Interviewer: What is the target?

Designer: A bacterial protein of the flavin reductase family.

Interviewer: The target sequence is: MEIDPRTFRKAMGCFATGVTVATVRAADGRLGGVTISSFTSVSLDPPLVLFCLDKKASDLEVFRAGSHFAIHVLRAEQKELSIHFASSKADKWAGIAQTPGIDGTPILSHCLAVYQCKTERIHDEGDHIVLIGRIVKLDYDAGGQPLVYFRGNYAEIA

The starting nanobody is: QVQLVESGGGLVQAGGSLRLSCAASRSLLSLMDVGWYRQAPGKQRELVADITSDGRTKYADSVKGRFTIARDNAKNTAYLQMNSLKPEDTAVYYCNAIAYLGLNMDLWGQGTQVTVSS

Modelled complex:
């Protein structure tokens, strides 16, 4: 029995998510950044999170090579940043303000939360990889509204 | 915002041809699977052609041999070439683009009318 890919995507869209941007710096100085809705927490002790990255992503090899990554939970006002890091543009980092985090990982400003992670493990799972990160530093804003994704579109919390 | 815009619709006699275009407002289409749907009055929207990001194609039985879907990633555009048109092809045609590159994107255009006169 085969699952039709379009049916699969519509069904997965029923699960509302926040929106994140994952960032990474490889030892050779290359930067990677990608918009991700497949983020979740995994464990409290140790403090683990994961996200899933398509093997077709242009920055795949930067994420494989980096020792650390950062997850940025986006605010409702940051839709354009989400679209930017979801795009196929060759130079995603031109004009993007960022500061160095742990191990030089690019940190984006004004996000709802930032989780700086050491890469714990990478798994191959079909057409994606799963990156498991151990949080080594986190920041969050107790206020503010999240950017939400539902049924293939941006949405708001009421 | 990412917008999909269809063009190329219109009135054509049976046996004629039209080429529909779907352009994205951002450089995203090369990462996406693109489908063309159509909806005639009083009917449900149906998939007529699909092309994956890596170029694999699929067609509804009703259009096989007559319609060809293609993509031009450099122009951020997808096309539906419709040949040997029949009155039953009359519908509003919608472009749909979907992706799994981190977001489960599901984008729709506003539609373009195709009318095939007998």

Where does it sit?

Designer: Across the target's N-terminal helix, the stretch from Glu80 to Ser88, and strands and loops around Ser37, Lys56 and Tyr149. Numbering is sequential along each chain, not by antibody convention. All structures and binding effects here come from computation, not measurement.

Interviewer: What about the binder's leucine 28 to proline, in CDR1?

Designer: Leu28 rests against the target's Ser87. The mutation is predicted to be deleterious, with no reliable pose. Proline may constrain the backbone beside the binder's Ser27, which hydrogen-bonds to the target's Ser88.

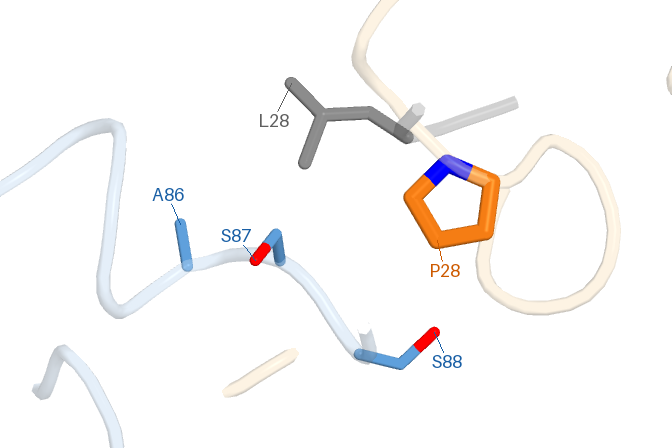
Leucine 28 to proline near the target's Ala86, Ser87 and Ser88, with the old side chain gray, the new orange and target residues blue. Throughout, dashed lines are the polar contacts of just the one model drawn; the description keeps to bonds found in a majority of the models.

Interviewer: And asparagine 104 to glutamine with methionine 105 to leucine, in CDR3?

Designer: Asn104 hydrogen-bonds to the backbone of the target's Arg9, while Met105 grazes its Tyr149 and Gly152. This mutant comes out behind in the prediction, its placement uncertain. Glutamine might overreach that hydrogen bond, but neither mutation is isolated.

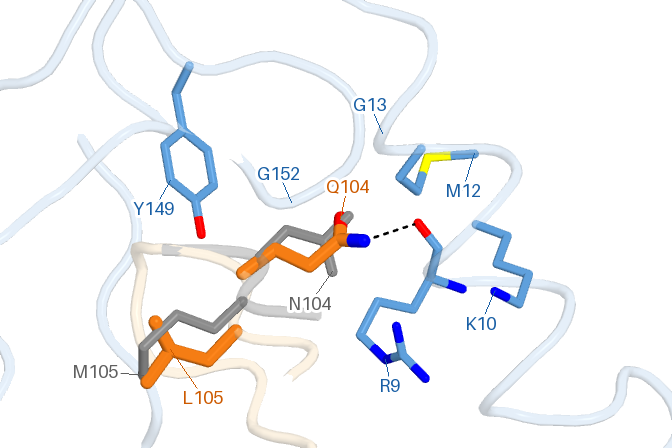
Asparagine 104 to glutamine and methionine 105 to leucine, near the target's Arg9, Tyr149 and Gly152.

Interviewer: Leucine 31 to aspartate?

Designer: This CDR1 leucine lies against the target's Ser88. The mutation is predicted to be neutral, so the parent stays. Aspartate hydrogen-bonds to that serine's side chain and backbone, perhaps just offsetting the lost packing.

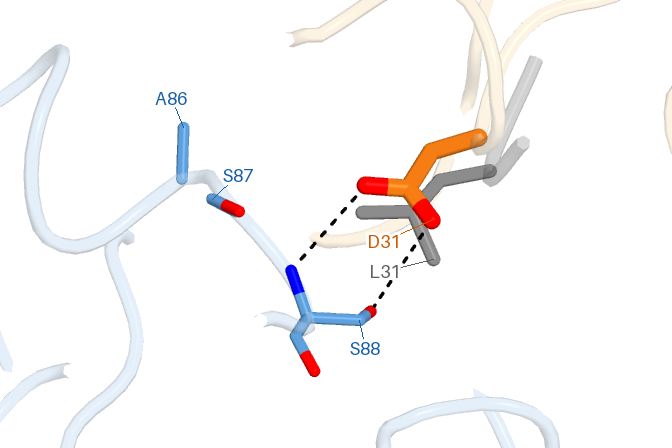
Leucine 31 to aspartate beside the target's Ser87 and Ser88.

Interviewer: Serine 30 to asparagine with methionine 105 to leucine?

Designer: Ser30, in CDR1, skims the target's Ser88, and Met105 has its light contacts. The pair is computed to be favorable and becomes the parent. Asn30 stays peripheral, but Leu105 packs against the target's Tyr149, Asn153 and Tyr154. Elsewhere, the binder's Leu28 reaches Ala86, its Leu31 reaches Lys56, and its Lys58 forms a salt bridge with Asp4. Leucine plausibly suits the aromatic patch, though the credit is shared.

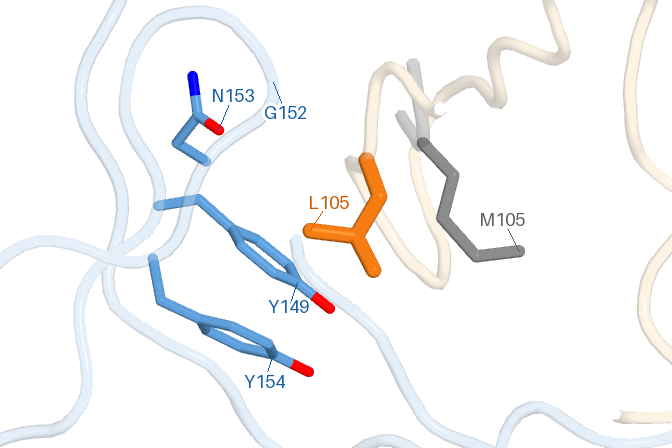
Methionine 105 to leucine beside the target's Tyr149, Asn153 and Tyr154.

Interviewer: Serine 53 to tyrosine with isoleucine 98 to leucine?

Designer: Ser53, in CDR2, hydrogen-bonds to the target's Lys56, and Ile98, in CDR3, leans on its Arg9. The mutant is far inferior by the score and has no dependable pose. Altered branching at 98 could disturb the fit against the arginine, though the pairing leaves that open.

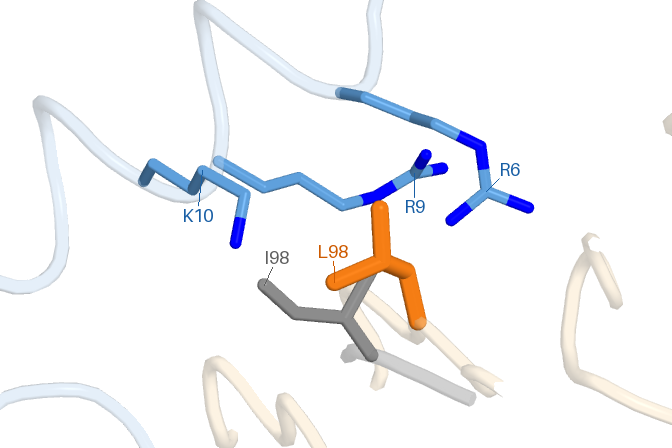
Isoleucine 98 to leucine near the target's Arg6, Arg9 and Lys10.

Interviewer: Leucine 31 to phenylalanine with tyrosine 100 to methionine?

Designer: Leu31 now meets the target's Asp54 and Lys56, while CDR3's Tyr100 nestles among its Phe8, Arg9, Met12 and His128. The pair is computed to be strongly unfavorable, leaving the complex unresolved. Methionine may not replace a broad ring there, or phenylalanine may crowd its neighbors.

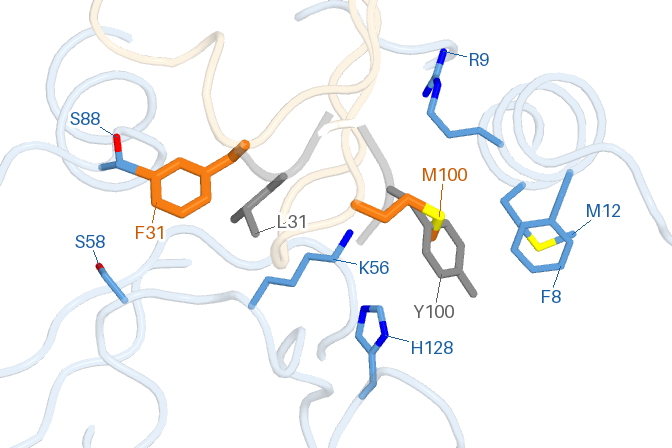
Tyrosine 100 to methionine and leucine 31 to phenylalanine, near the target's Phe8, Arg9, Met12, Lys56 and His128.

Interviewer: Leucine 28 to tyrosine with aspartate 50 to isoleucine?

Designer: Leu28 covers the target's Ala86 and Ser87. Asp50, in CDR2, forms a salt bridge with its Arg6, despite the like-charged Asp4 nearby. This one falls far behind in the prediction, without a trustworthy pose. Isoleucine cannot pair with arginine, and tyrosine may fit poorly at 28.

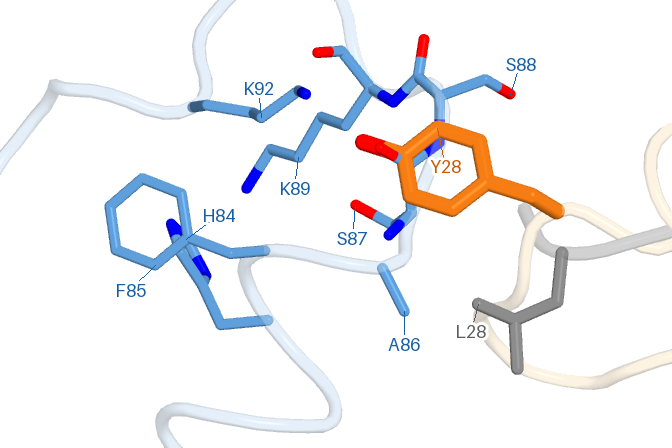
Leucine 28 to tyrosine, laid onto the parent's pose, near the target's Ala86, Ser87 and Ser88.

Interviewer: Leucine 31 to isoleucine with aspartate 50 to glycine?

Designer: Again, Leu31 touches the target's Asp54 and Lys56, and Asp50 its Arg6. The combination is predicted to be severely deleterious, and its placement is doubtful. Both mutants lacking Asp50 fare badly, suggesting the salt bridge matters, although each carries a second mutation.

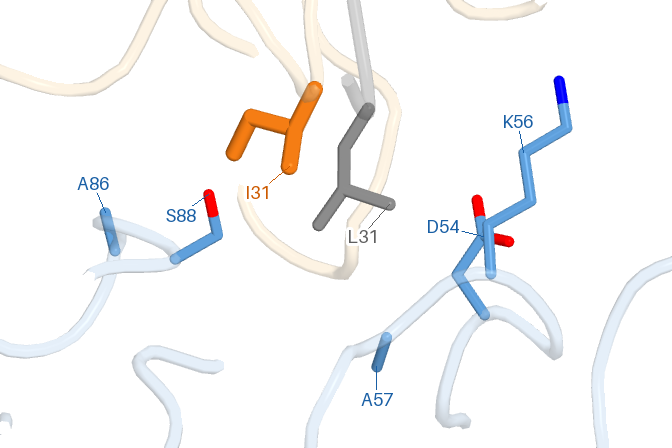
Leucine 31 to isoleucine near the target's Asp54, Lys56 and Ala57.

Interviewer: Glycine 35 to aspartate with leucine 105 to valine?

Designer: Gly35, in CDR1, just brushes the target's Arg6, and Leu105 sits on the tyrosine patch. By the score this mutant is much inferior, with no settled pose. Valine may be too short for the patch, or aspartate may lack room.

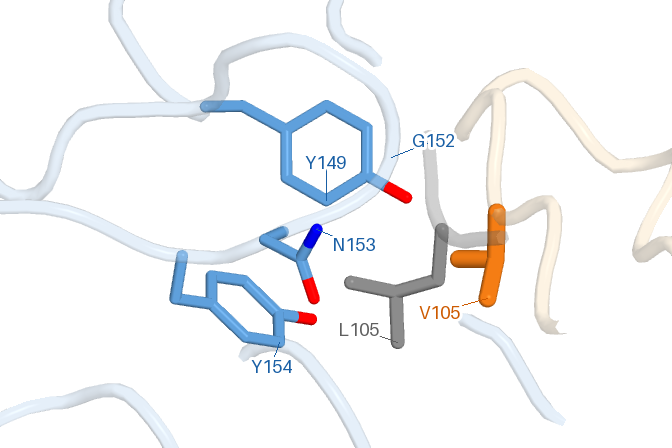
Leucine 105 to valine near the target's Tyr149, Asn153 and Tyr154.

Interviewer: Valine 34 to threonine with aspartate 106 to glutamate?

Designer: Val34, in CDR1, scarcely meets the target's Arg6. Asp106, in CDR3, makes a salt bridge with its Lys10 and a backbone hydrogen bond with its Gly152. The pair is computed to be highly unfavorable, and no credible pose emerges. Glutamate's extra length could misalign those contacts, or threonine could unsettle the binder's core.

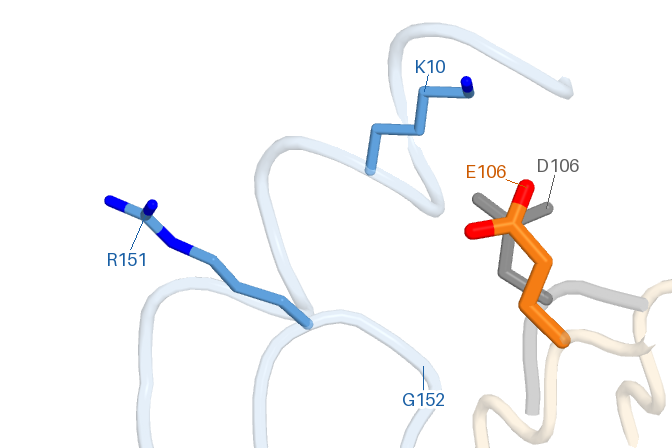
Aspartate 106 to glutamate near the target's Lys10 and Gly152.

Interviewer: Glycine 102 to asparagine?

Designer: The backbone of this CDR3 glycine hydrogen-bonds to the target's Ser37. The mutant comes out well behind in the prediction and cannot be placed reliably. Asparagine may not suit the loop's shape in this parent, but the contacts don't say why.

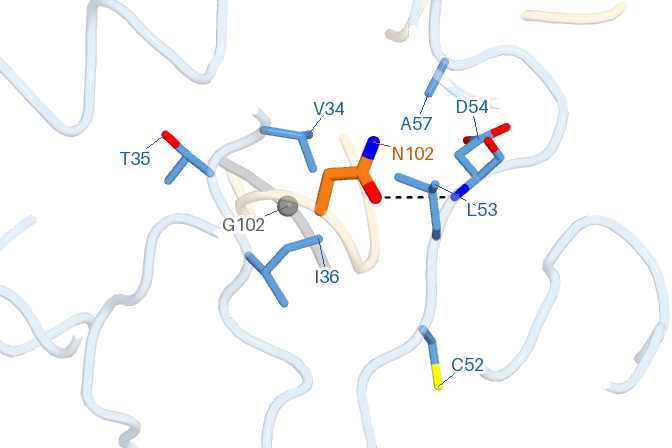
Glycine 102 to asparagine near the target's Thr35, Cys52 and Asp54.

Interviewer: Alanine 99 to glycine?

Designer: Ala99, in CDR3, only grazes the target's Arg9. The mutation is predicted to be strongly beneficial and is carried forward. Glycine itself touches little, but the binder gains backbone hydrogen bonds from Leu31 to Arg9 and from Gly102 to Tyr149, and its Leu103 reaches Ile83. Added flexibility probably lets the loop settle better.

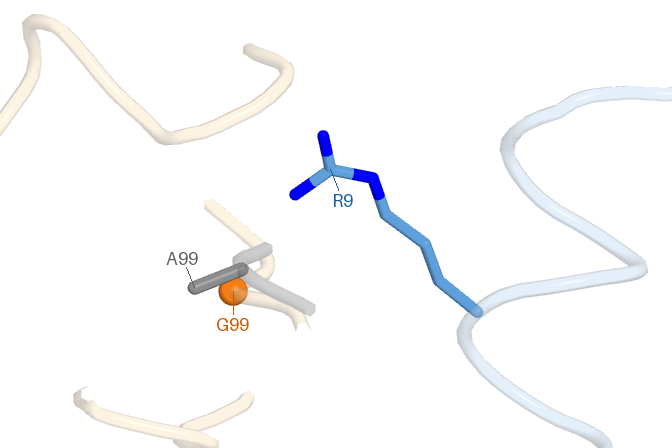
Alanine 99 to glycine beside the target's Arg9.

Interviewer: Arginine 26 to asparagine with aspartate 33 to methionine, in CDR1?

Designer: Arg26 pairs with the target's Glu80 and lies on its Ile83, while Asp33 pairs with its Arg9. The mutant is far inferior by the score, with an uncertain pose. Removing both salt bridges is the likely cause, though their shares are unknown.

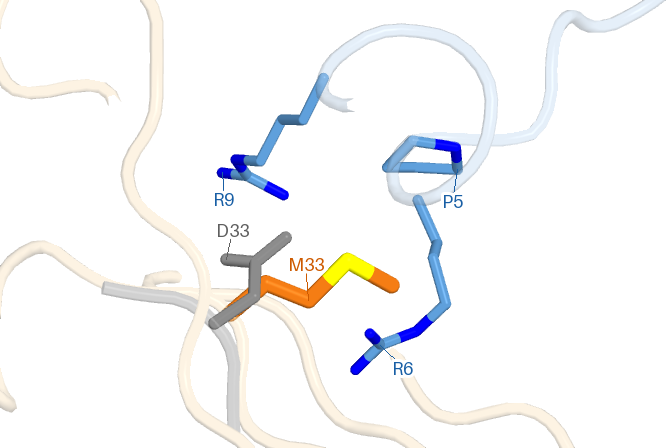
Aspartate 33 to methionine near the target's Arg6 and Arg9.

Interviewer: Serine 53 to tyrosine with glycine 102 to glutamate?

Designer: Ser53 still bonds to the target's Lys56, and Gly102's backbone to its Ser37 and Tyr149. This mutant comes out ahead in the prediction and becomes the parent. Tyr53 hydrogen-bonds to the target's Asp54 and packs against it and Lys56. Glu102 hydrogen-bonds to the target's His128 and Asp54 backbone, despite that aspartate's like charge. The binder's Gly99 gains a backbone bond to Arg9, while its Leu101 leaves His128 and its Leu103 leaves Ile83.

Neither mutation earns sole credit. Tyrosine's earlier setback may reflect its partner mutation or the older parent, and Gly99 may now help the loop accommodate a side chain at 102.

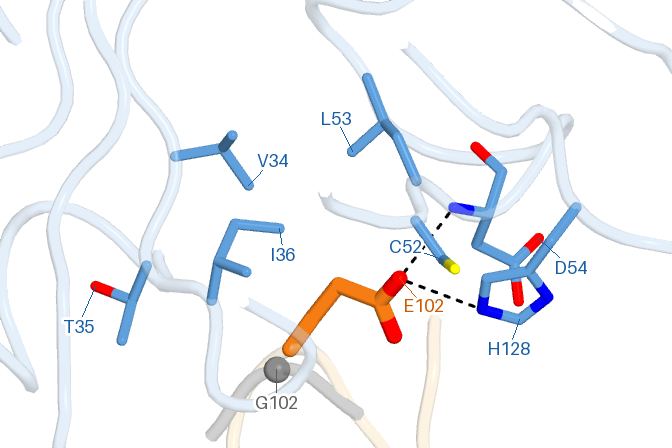
Glycine 102 to glutamate near the target's Asp54 and His128.

Interviewer: Leucine 28 to glycine with the binder's aspartate 54 to glutamate?

Designer: Leu28 still covers the target's Ala86 and Ser87, and the CDR2 aspartate lightly touches its Lys56. The pair is predicted to be heavily deleterious, with no convincing pose. Lost leucine packing seems likelier to blame, since every mutant replacing Leu28 falls behind.

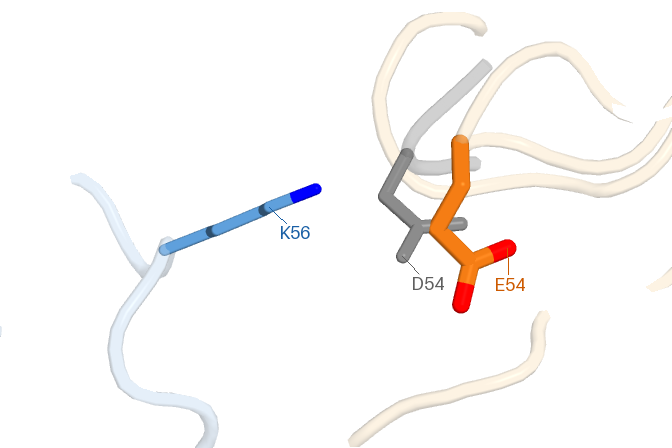
The binder's aspartate 54 to glutamate beside the target's Lys56.

Interviewer: Which design is best overall?

Designer: The one carrying Asn30, Tyr53, Gly99, Glu102 and Leu105. It is far superior to the start by the score, with a confidently modelled interface: QVQLVESGGGLVQAGGSLRLSCAASRSLLNLMDVGWYRQAPGKQRELVADITYDGRTKYADSVKGRFTIARDNAKNTAYLQMNSLKPEDTAVYYCNAIGYLELNLDLWGQGTQVTVSS

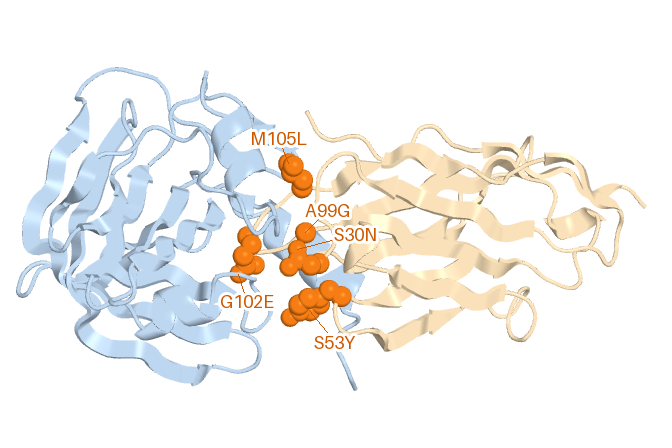
The final complex, with the target pale blue, the binder pale orange and side chains differing from the start as orange spheres.

Interviewer: What does this target want from a binder?

Designer: The predictions favor complementary charges: the binder's Asp50, Asp33 and Asp106 facing the target's Arg6, Arg9 and Lys10, with Arg26 facing Glu80 and Lys58 facing Asp4. They favor leucines at 28 and 105, against the target's Ala86 and Tyr149 patches, and a ring at 100 beside its Phe8 and Met12. Flexible glycine suits 99, and with it, Tyr53 and Glu102 together supply hydrogen bonds around the target's Asp54.

They discourage removing salt bridges, replacing Leu28, and assuming that similar side chains are interchangeable at 98, 104, 105 or 106. Most of those cautions rest on paired mutations, so they are less certain than the predicted gain from Gly99.